Fitting an antibody to a helix-and-loop site on an Acinetobacter protein

How do you cover a surface that is oily in one place and charged right next door? Our target, a DUF1569 domain-containing protein from Acinetobacter, poses that problem. Its site combines helices bearing both nonpolar and polar side chains with a loop that offers backbone groups and opposite charges. Burying the nonpolar parts pays, but polar groups that lose their water need new partners.

The target sequence is: MQDMTSIQNLAQFKQFLMAQQGKTAQTLHWTLAQICEHCAQTILCSMQGYPTLKPLWFRHSIGALILKIFLFRGKMSHNLQAPLVGAKPIEINAQSAIDVLLQSIAQFQSYQGMLQPHFIFGQMSHADYDRYFTLHLKDHFSEVQFCN

The binder is an antibody Fv, which starts as: VH: EVQLQESGPSLVKPSQTLSLTCSVTGDSITSDYWSWIRKFPGNKLEYMGYIDYDGGTFYHPSLKSRISITRDTSKNQYYLQLNSVTTEDTATYYCASDDDGVWGAGTTVTVSS VL: DIVLTQSPATLSVTPGDSVSLSCRASQSVLKRLHWYQQKSHESPRLLIKYADVLNSGIPSRFSGSGSGTDFTLSINSVETEDFGMYFCQQDVLAPYTFGGGTKLEIK

The two are predicted to dock like this:
């Protein structure tokens, strides 16, 4: 069964995801391709900027608190059907979608430039983004069942 | 089959507001992302912005202070409003379905005295 | 903004030739790169979506490839109806952007 409880960082999630290449998937709401594309776009925005940001006061107060709660619990729950404003999800074939997500993770892991503020949580270090993306991915992939 | 048709004036004076209508048939405007794109003389294309299924909008940052995209779901139409136009806003304006990649025929708008 | 650079600016060919058109992005666009054809006095026509998916009703002589920053549109055995402008477009992140275009013309 897809047990993700031991996954603590993006490197471990990448290995889990590589093991799923070539498998088919069943999902509850979004397709696997949509999930992968959304998560890849979320990661891309940490390097290139989110198109629409919540107000600065929100990101420094409510947003920062929510992030601290997620990181403290090591568990994230959010609306799994909410796309990013200015970064709409699309559907491509599942094989290509997993490859796209893997590429975005690798790009983030090697990125040495200035990271952009998250649209809700504001400024994050590379380490905080790694933890956040791991939780975000685990939450979305909780609706995915790989087969074969 | 989705079809889009632009309508509005072909001539607008500087400092006035450009208003265009896109009439959509073959699909509901609550089921896609609906955009405005313009083509300048010299073939440069600029994506101006969109309105989504819920009426949320995104605008190109260079236009954000002047642009408004709205809709009327009962008429299955969406609209472009561009304030304080200059001669640099002279272009062919297209409406488009982002998911289907289908564009209207385009309407040429000239901004001049 | 993500800049899309198309090359060459003009490509002169004889019908029957096979050609490749290039689009390079300044930042990763994943696979969110689309190809349009625009002939004189017509609206743009979507050819290839998501880098490599042929749009419905488009002849199979058109194909696309690439991911990330480097993309190619290929036309196998150009026909007289294929002459015109070709644009790439990204919609991975707003503001969505277009390339400057490649003019495909008869030699």

HC and LC mark the antibody's heavy and light chains, numbered sequentially along each rather than by an antibody scheme. Every structure and every change in binding here comes from a computer's prediction of the complex, not from measurement.

At the outset, LC CDR1 lies against the target's helices, LC CDR3 reaches from helix to loop, and the HC meets the loop around target K88. We compare each mutant with the incumbent, the best design so far.

1. LC L93M, in CDR3, is predicted to leave binding about the same. Leucine rests against target L44, C45 and P51, while methionine keeps L44 and C45 but lets go of P51. One nonpolar side chain seems to stand in adequately for another. With no gain, the starting design remains the incumbent.

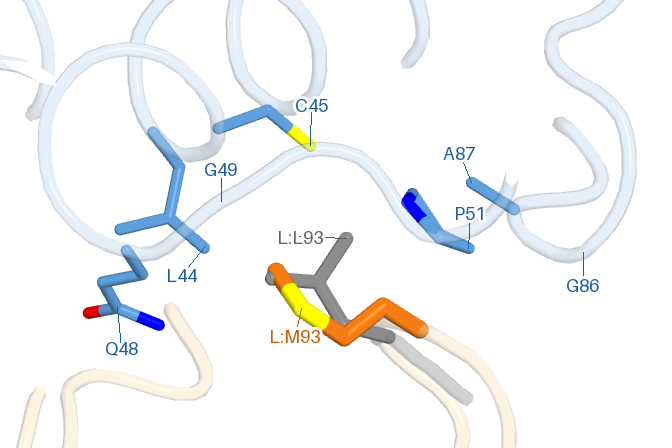
LC L93M near target L44, C45 and P51, with the old side chain in gray, the new one in orange and target residues in blue. Here and below, any dashes link polar atoms that lie close in one sampled model; only those that persist from model to model count as bonds in the text.

2. HC Y33R with LC L93F is predicted to bind worse, and we drop it. The tyrosine, in HC CDR1, lay against target K88, and the leucine against target L44, C45 and P51. The mutant cannot be placed reliably, so its contacts are unknown. Arginine beside lysine could be repulsive, but we cannot separate the substitutions.

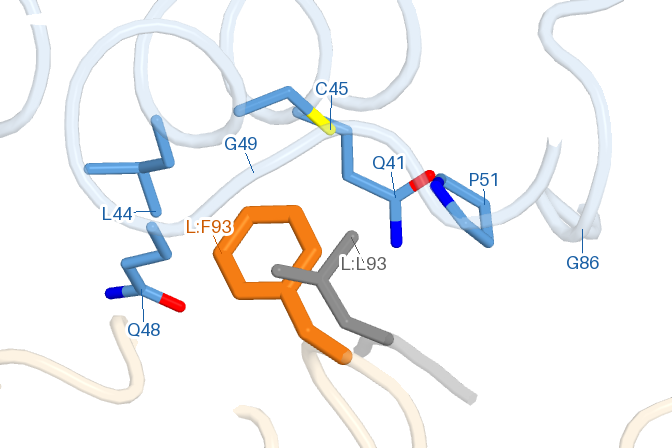
LC L93F with target L44, C45, P51 and their neighbors.

3. HC Y33T alone is predicted to be very harmful. The model finds no convincing arrangement for the complex. A tyrosine ring offers a broad face to the long side chain of target K88, and threonine is probably too short to replace it. We keep the tyrosine.

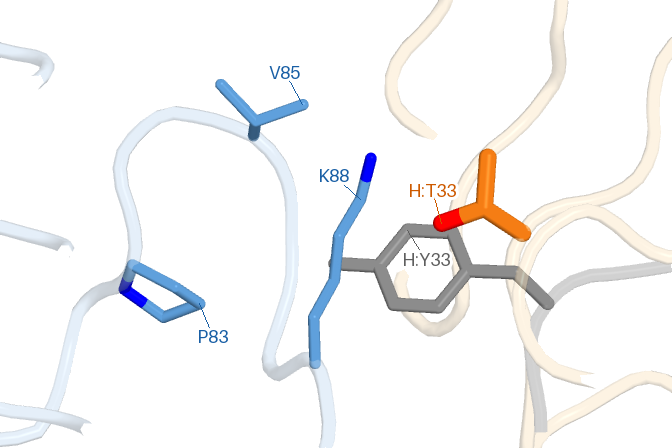
HC Y33T with target P83, V85 and K88.

4. Now take HC I29V and F58L together with LC V92F and L93F: the mutant is predicted to bind better and becomes the incumbent. HC position 29 stays off the target, and HC position 58 gives up target P51. LC F92 lies against target Q41, where valine made a backbone hydrogen bond and also touched target L44. LC F93 keeps target C45 and P51 and trades L44 for V85.

The antibody also shifts. Hydrogen bonds to target G86 disappear, as does LC Q27's contact with target Q48, while HC Y33 and LC Y50 bond to the backbone of target A87 and P89, respectively. The new rings may favor this seating, but the credit belongs to the whole set.

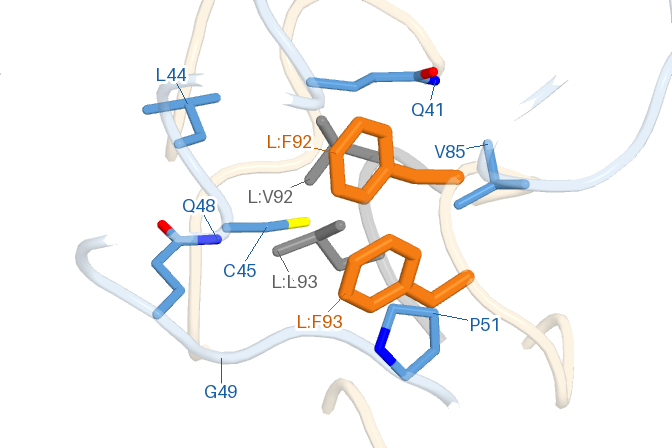
LC V92F and L93F with target Q41, L44, C45, P51 and V85.

5. HC D98N plus LC L30I, D91S and F93L is predicted to bind far worse, and is discarded. In the incumbent, both aspartates form salt bridges with target K88, LC L30 sits on the helices, and LC F93 covers target C45, P51 and V85. The mutant has no dependable placement. Stripping the lysine of its acidic partners is a plausible cause, although none of these changes is isolated here.

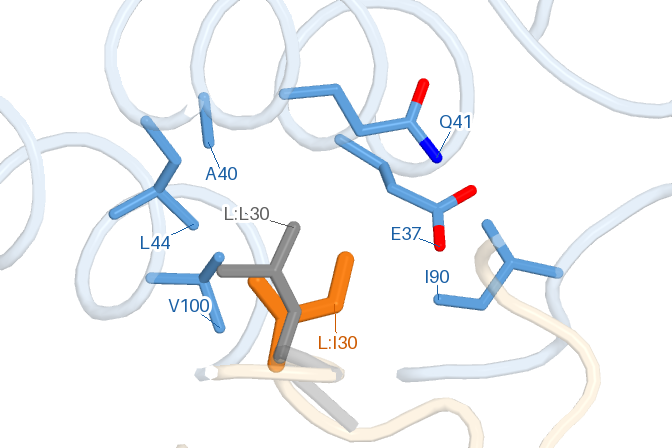
LC L30I, laid onto the earlier design's pose, with target A40, Q41, L44 and V100.

6. The combination of HC V29I and L58F with LC A51G and F92V is predicted to be harmful. HC position 29 and LC position 51 make no lasting contact either way, and HC F58 merely brushes target G86. LC V92 only grazes target Q41, where the ring packed. The antibody moves, losing the hydrogen bonds to target A87 and P89 and bringing LC R32 near the like-charged target K88. This largely undoes mutant 4, suggesting that LC F93 is not enough by itself. The incumbent stays.

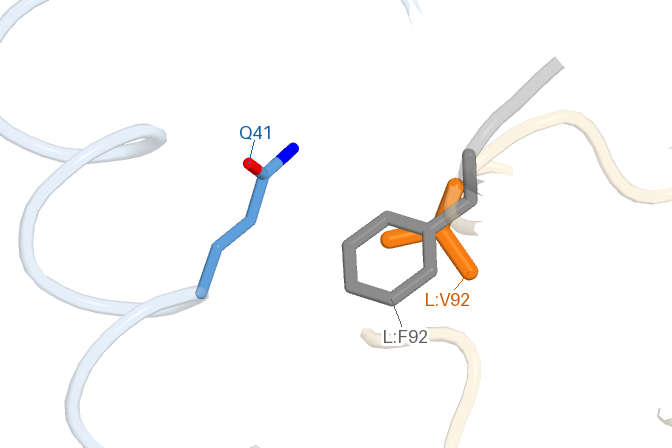
LC F92V beside target Q41.

7. For HC Y33W with LC R32T, Y50K and F92Y, the prediction is much worse binding, so none is kept. No trustworthy complex emerges, but look at what is replaced. LC R32, in CDR1, links helix and loop through a salt bridge to target E37 and a hydrogen bond to the target K88 backbone. LC Y50, in CDR2, covers target I90, E91 and I92. HC Y33 holds the same loop, and LC F92 meets target Q41. Any of these changes could contribute.

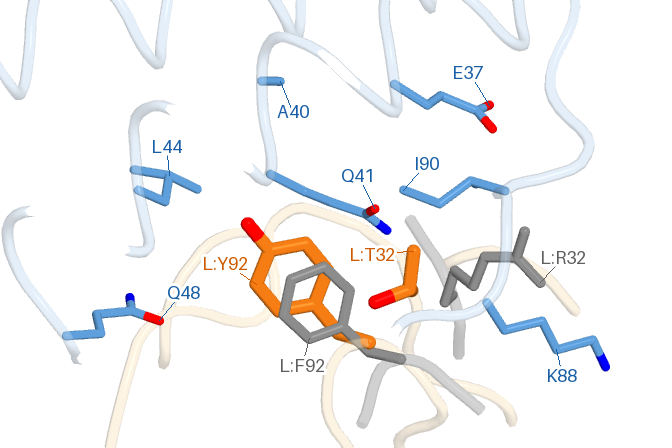
LC F92Y and R32T with target E37, Q41, K88 and I90.

8. HC D98G with LC S28N, R32Q and V53Y is predicted to be severely harmful, and is set aside. The resulting pose is too uncertain to read. Previously, LC S28 touched target L44 and bonded through its backbone to target Q48, while LC V53 had no steady partner. Glycine and glutamine cannot recreate the salt bridges from HC D98 to target K88 and from LC R32 to target E37, which may explain the loss.

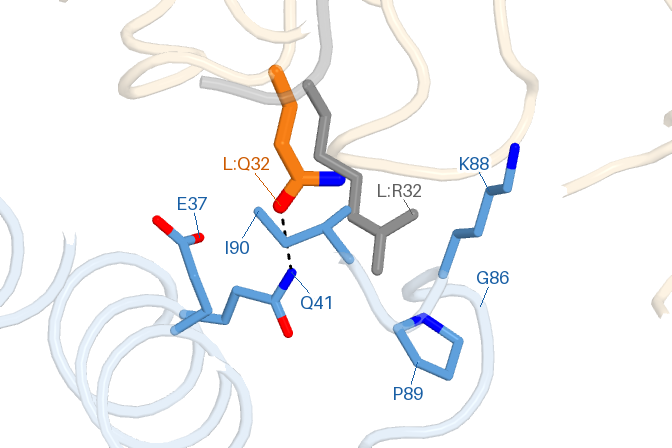
LC R32Q with target E37, K88, P89 and I90.

9. With LC F93M and A94E, predicted binding is better, and we have a new incumbent. The contacts do not explain why. Methionine only skims target V85, where phenylalanine covered C45, P51 and V85, and LC position 94 has no stable contact before or after. Elsewhere, LC Q27 regains target Q48, and HC Y33 loses its bond to target A87.

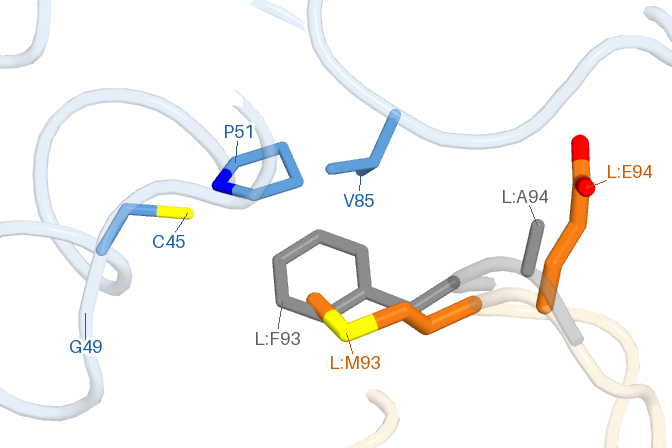
LC F93M and A94E with target C45, G49, P51 and V85.

10. LC L30I on its own is predicted to be harmless, but no improvement. Leucine touches target A40, Q41, L44 and V100; isoleucine touches target E37 and V100, and neighboring LC K31 picks up target S96. The patch apparently tolerates either aliphatic shape, which makes this substitution an unlikely sole culprit in mutant 5. We stay with leucine.

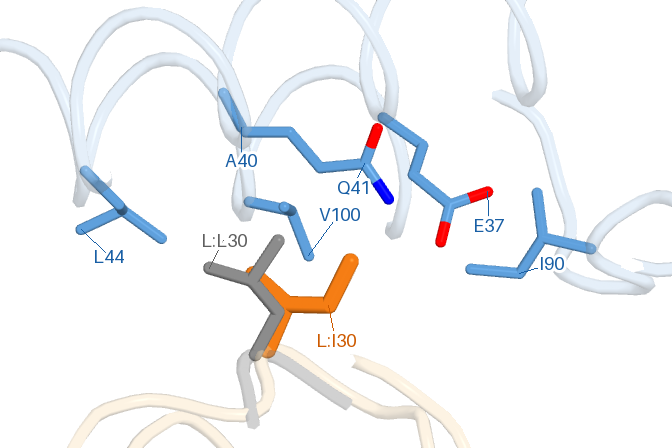
LC L30I with target E37, A40, L44 and V100.

11. LC P95Q is predicted to be helpful, and this mutant takes over as incumbent. Neither side chain makes steady contact with the target. Yet LC M93, close by, now packs against target Q41, C45 and P51. Proline restricts the backbone, so replacing it may let CDR3 settle more closely onto the surface.

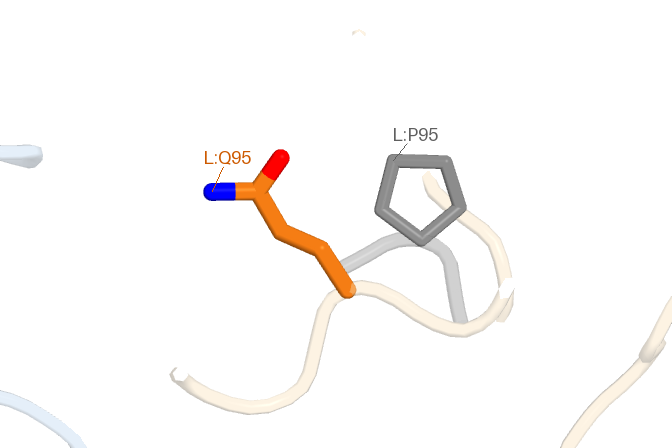
LC P95Q, with no target residue close enough to be drawn.

12. LC L30H is predicted to bind much worse, and we reject it. Histidine keeps leucine's contacts with target A40, L44 and V100 and adds Q41. LC K49 even gains a salt bridge to target E91, although framework residue LC S67 loses its hydrogen bond to target Q103. Touching is not the same as suiting: a polar ring probably pays a price for burial in a patch that accepts leucine or isoleucine.

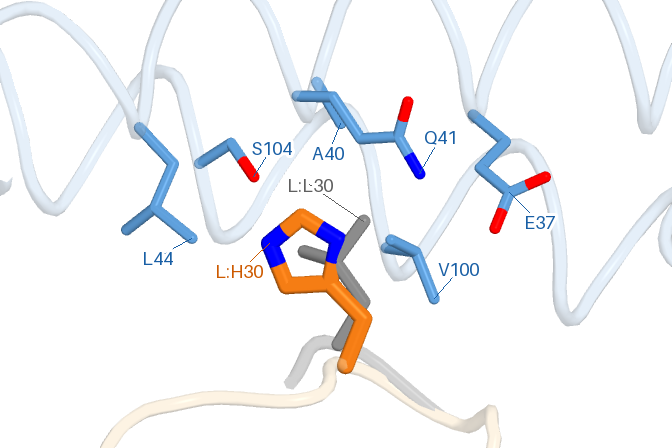
LC L30H with target A40, Q41, L44 and V100.

13. Worse binding is the prediction for LC E94F. In the current incumbent, the glutamate has reached the loop, touching target G86 and A87 and hydrogen bonding to the target K88 backbone. Phenylalanine spreads over target V85, G86 and A87 but loses that bond. The extra nonpolar surface apparently cannot make up for it, so glutamate stays.

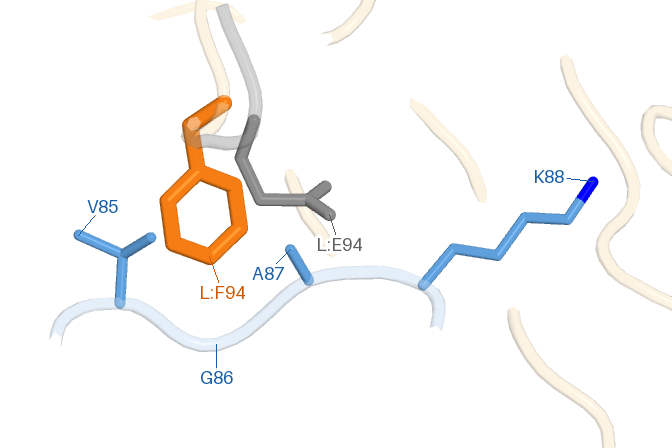
LC E94F with target V85, G86, A87 and K88.

14. LC Y50L carries a large predicted penalty, and the incumbent holds. Leucine touches the same target residues as tyrosine, I90, E91 and I92, so the local contacts give no clear reason. Farther away, the salt bridge to target K88 passes from HC D99 to HC D98, and LC E94 loses target A87. Perhaps the flat ring helps seat the whole loop.

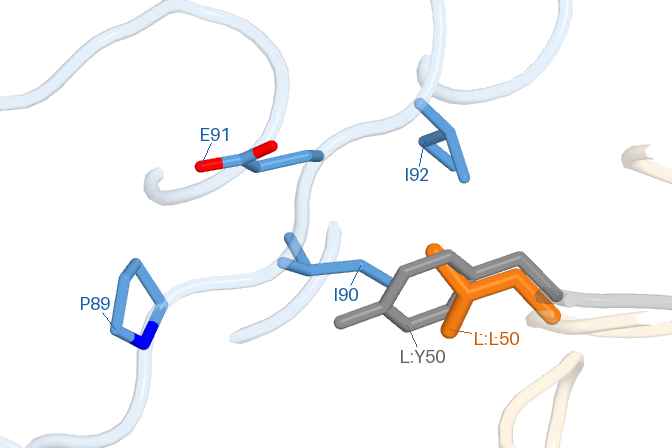
LC Y50L with target P89, I90, E91 and I92.

15. HC Y33N with LC K31R is predicted to bind far worse, and is not carried forward. Arginine touches target V100 just as lysine did, and LC L30 adds target Q41, but asparagine loses the tyrosine's contact with target K88. Given the threonine result, the missing ring is the likelier cause, though the pair is tested together.

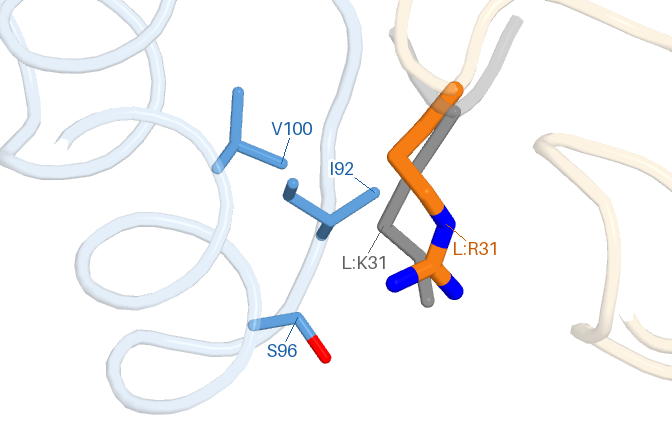
LC K31R with target I92, S96 and V100.

The best design overall is mutant 11, which carries HC I29V and F58L and LC V92F, L93M, A94E and P95Q. It is predicted to bind far better than the start, with a confidently modelled interface.

Its sequence is: VH: EVQLQESGPSLVKPSQTLSLTCSVTGDSVTSDYWSWIRKFPGNKLEYMGYIDYDGGTLYHPSLKSRISITRDTSKNQYYLQLNSVTTEDTATYYCASDDDGVWGAGTTVTVSS VL: DIVLTQSPATLSVTPGDSVSLSCRASQSVLKRLHWYQQKSHESPRLLIKYADVLNSGIPSRFSGSGSGTDFTLSINSVETEDFGMYFCQQDFMEQYTFGGGTKLEIK

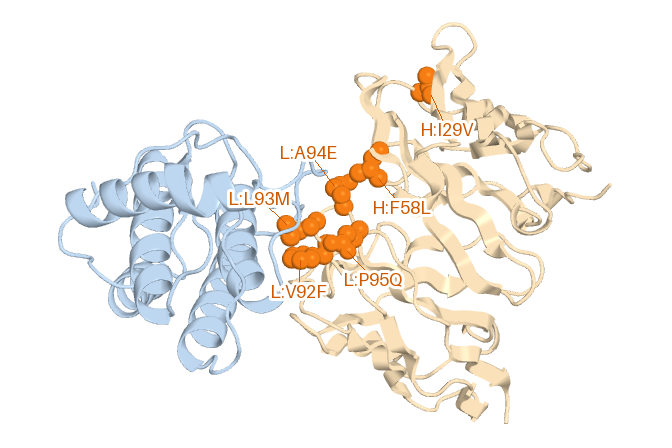
The final complex, with the target in pale blue, the binder in pale orange and side chains that differ from the start as orange spheres.

So what does this target want? On its helices, the predictions favor an aliphatic side chain at LC position 30, leucine or isoleucine, over the patch formed by target A40, L44 and V100. Alongside, the best design places LC F92 on target Q41 and L44, and LC M93 around target C45, P51 and V85. Those choices arrive in combinations, so their individual worth is less certain. Glutamine is favored over proline at LC position 95, probably through loop shape.

On the target's loop, the predictions favor tyrosine at HC position 33 against K88, tyrosine at LC position 50 across I90 to I92, and glutamate at LC position 94 as a partner for the backbone. They also support keeping LC R32 paired with target E37, and an aspartate within reach of target K88, though these charges are only ever removed alongside other changes.

They argue against shrinking either tyrosine, burying histidine on the nonpolar patch, or trading the glutamate's hydrogen bond for hydrophobic bulk.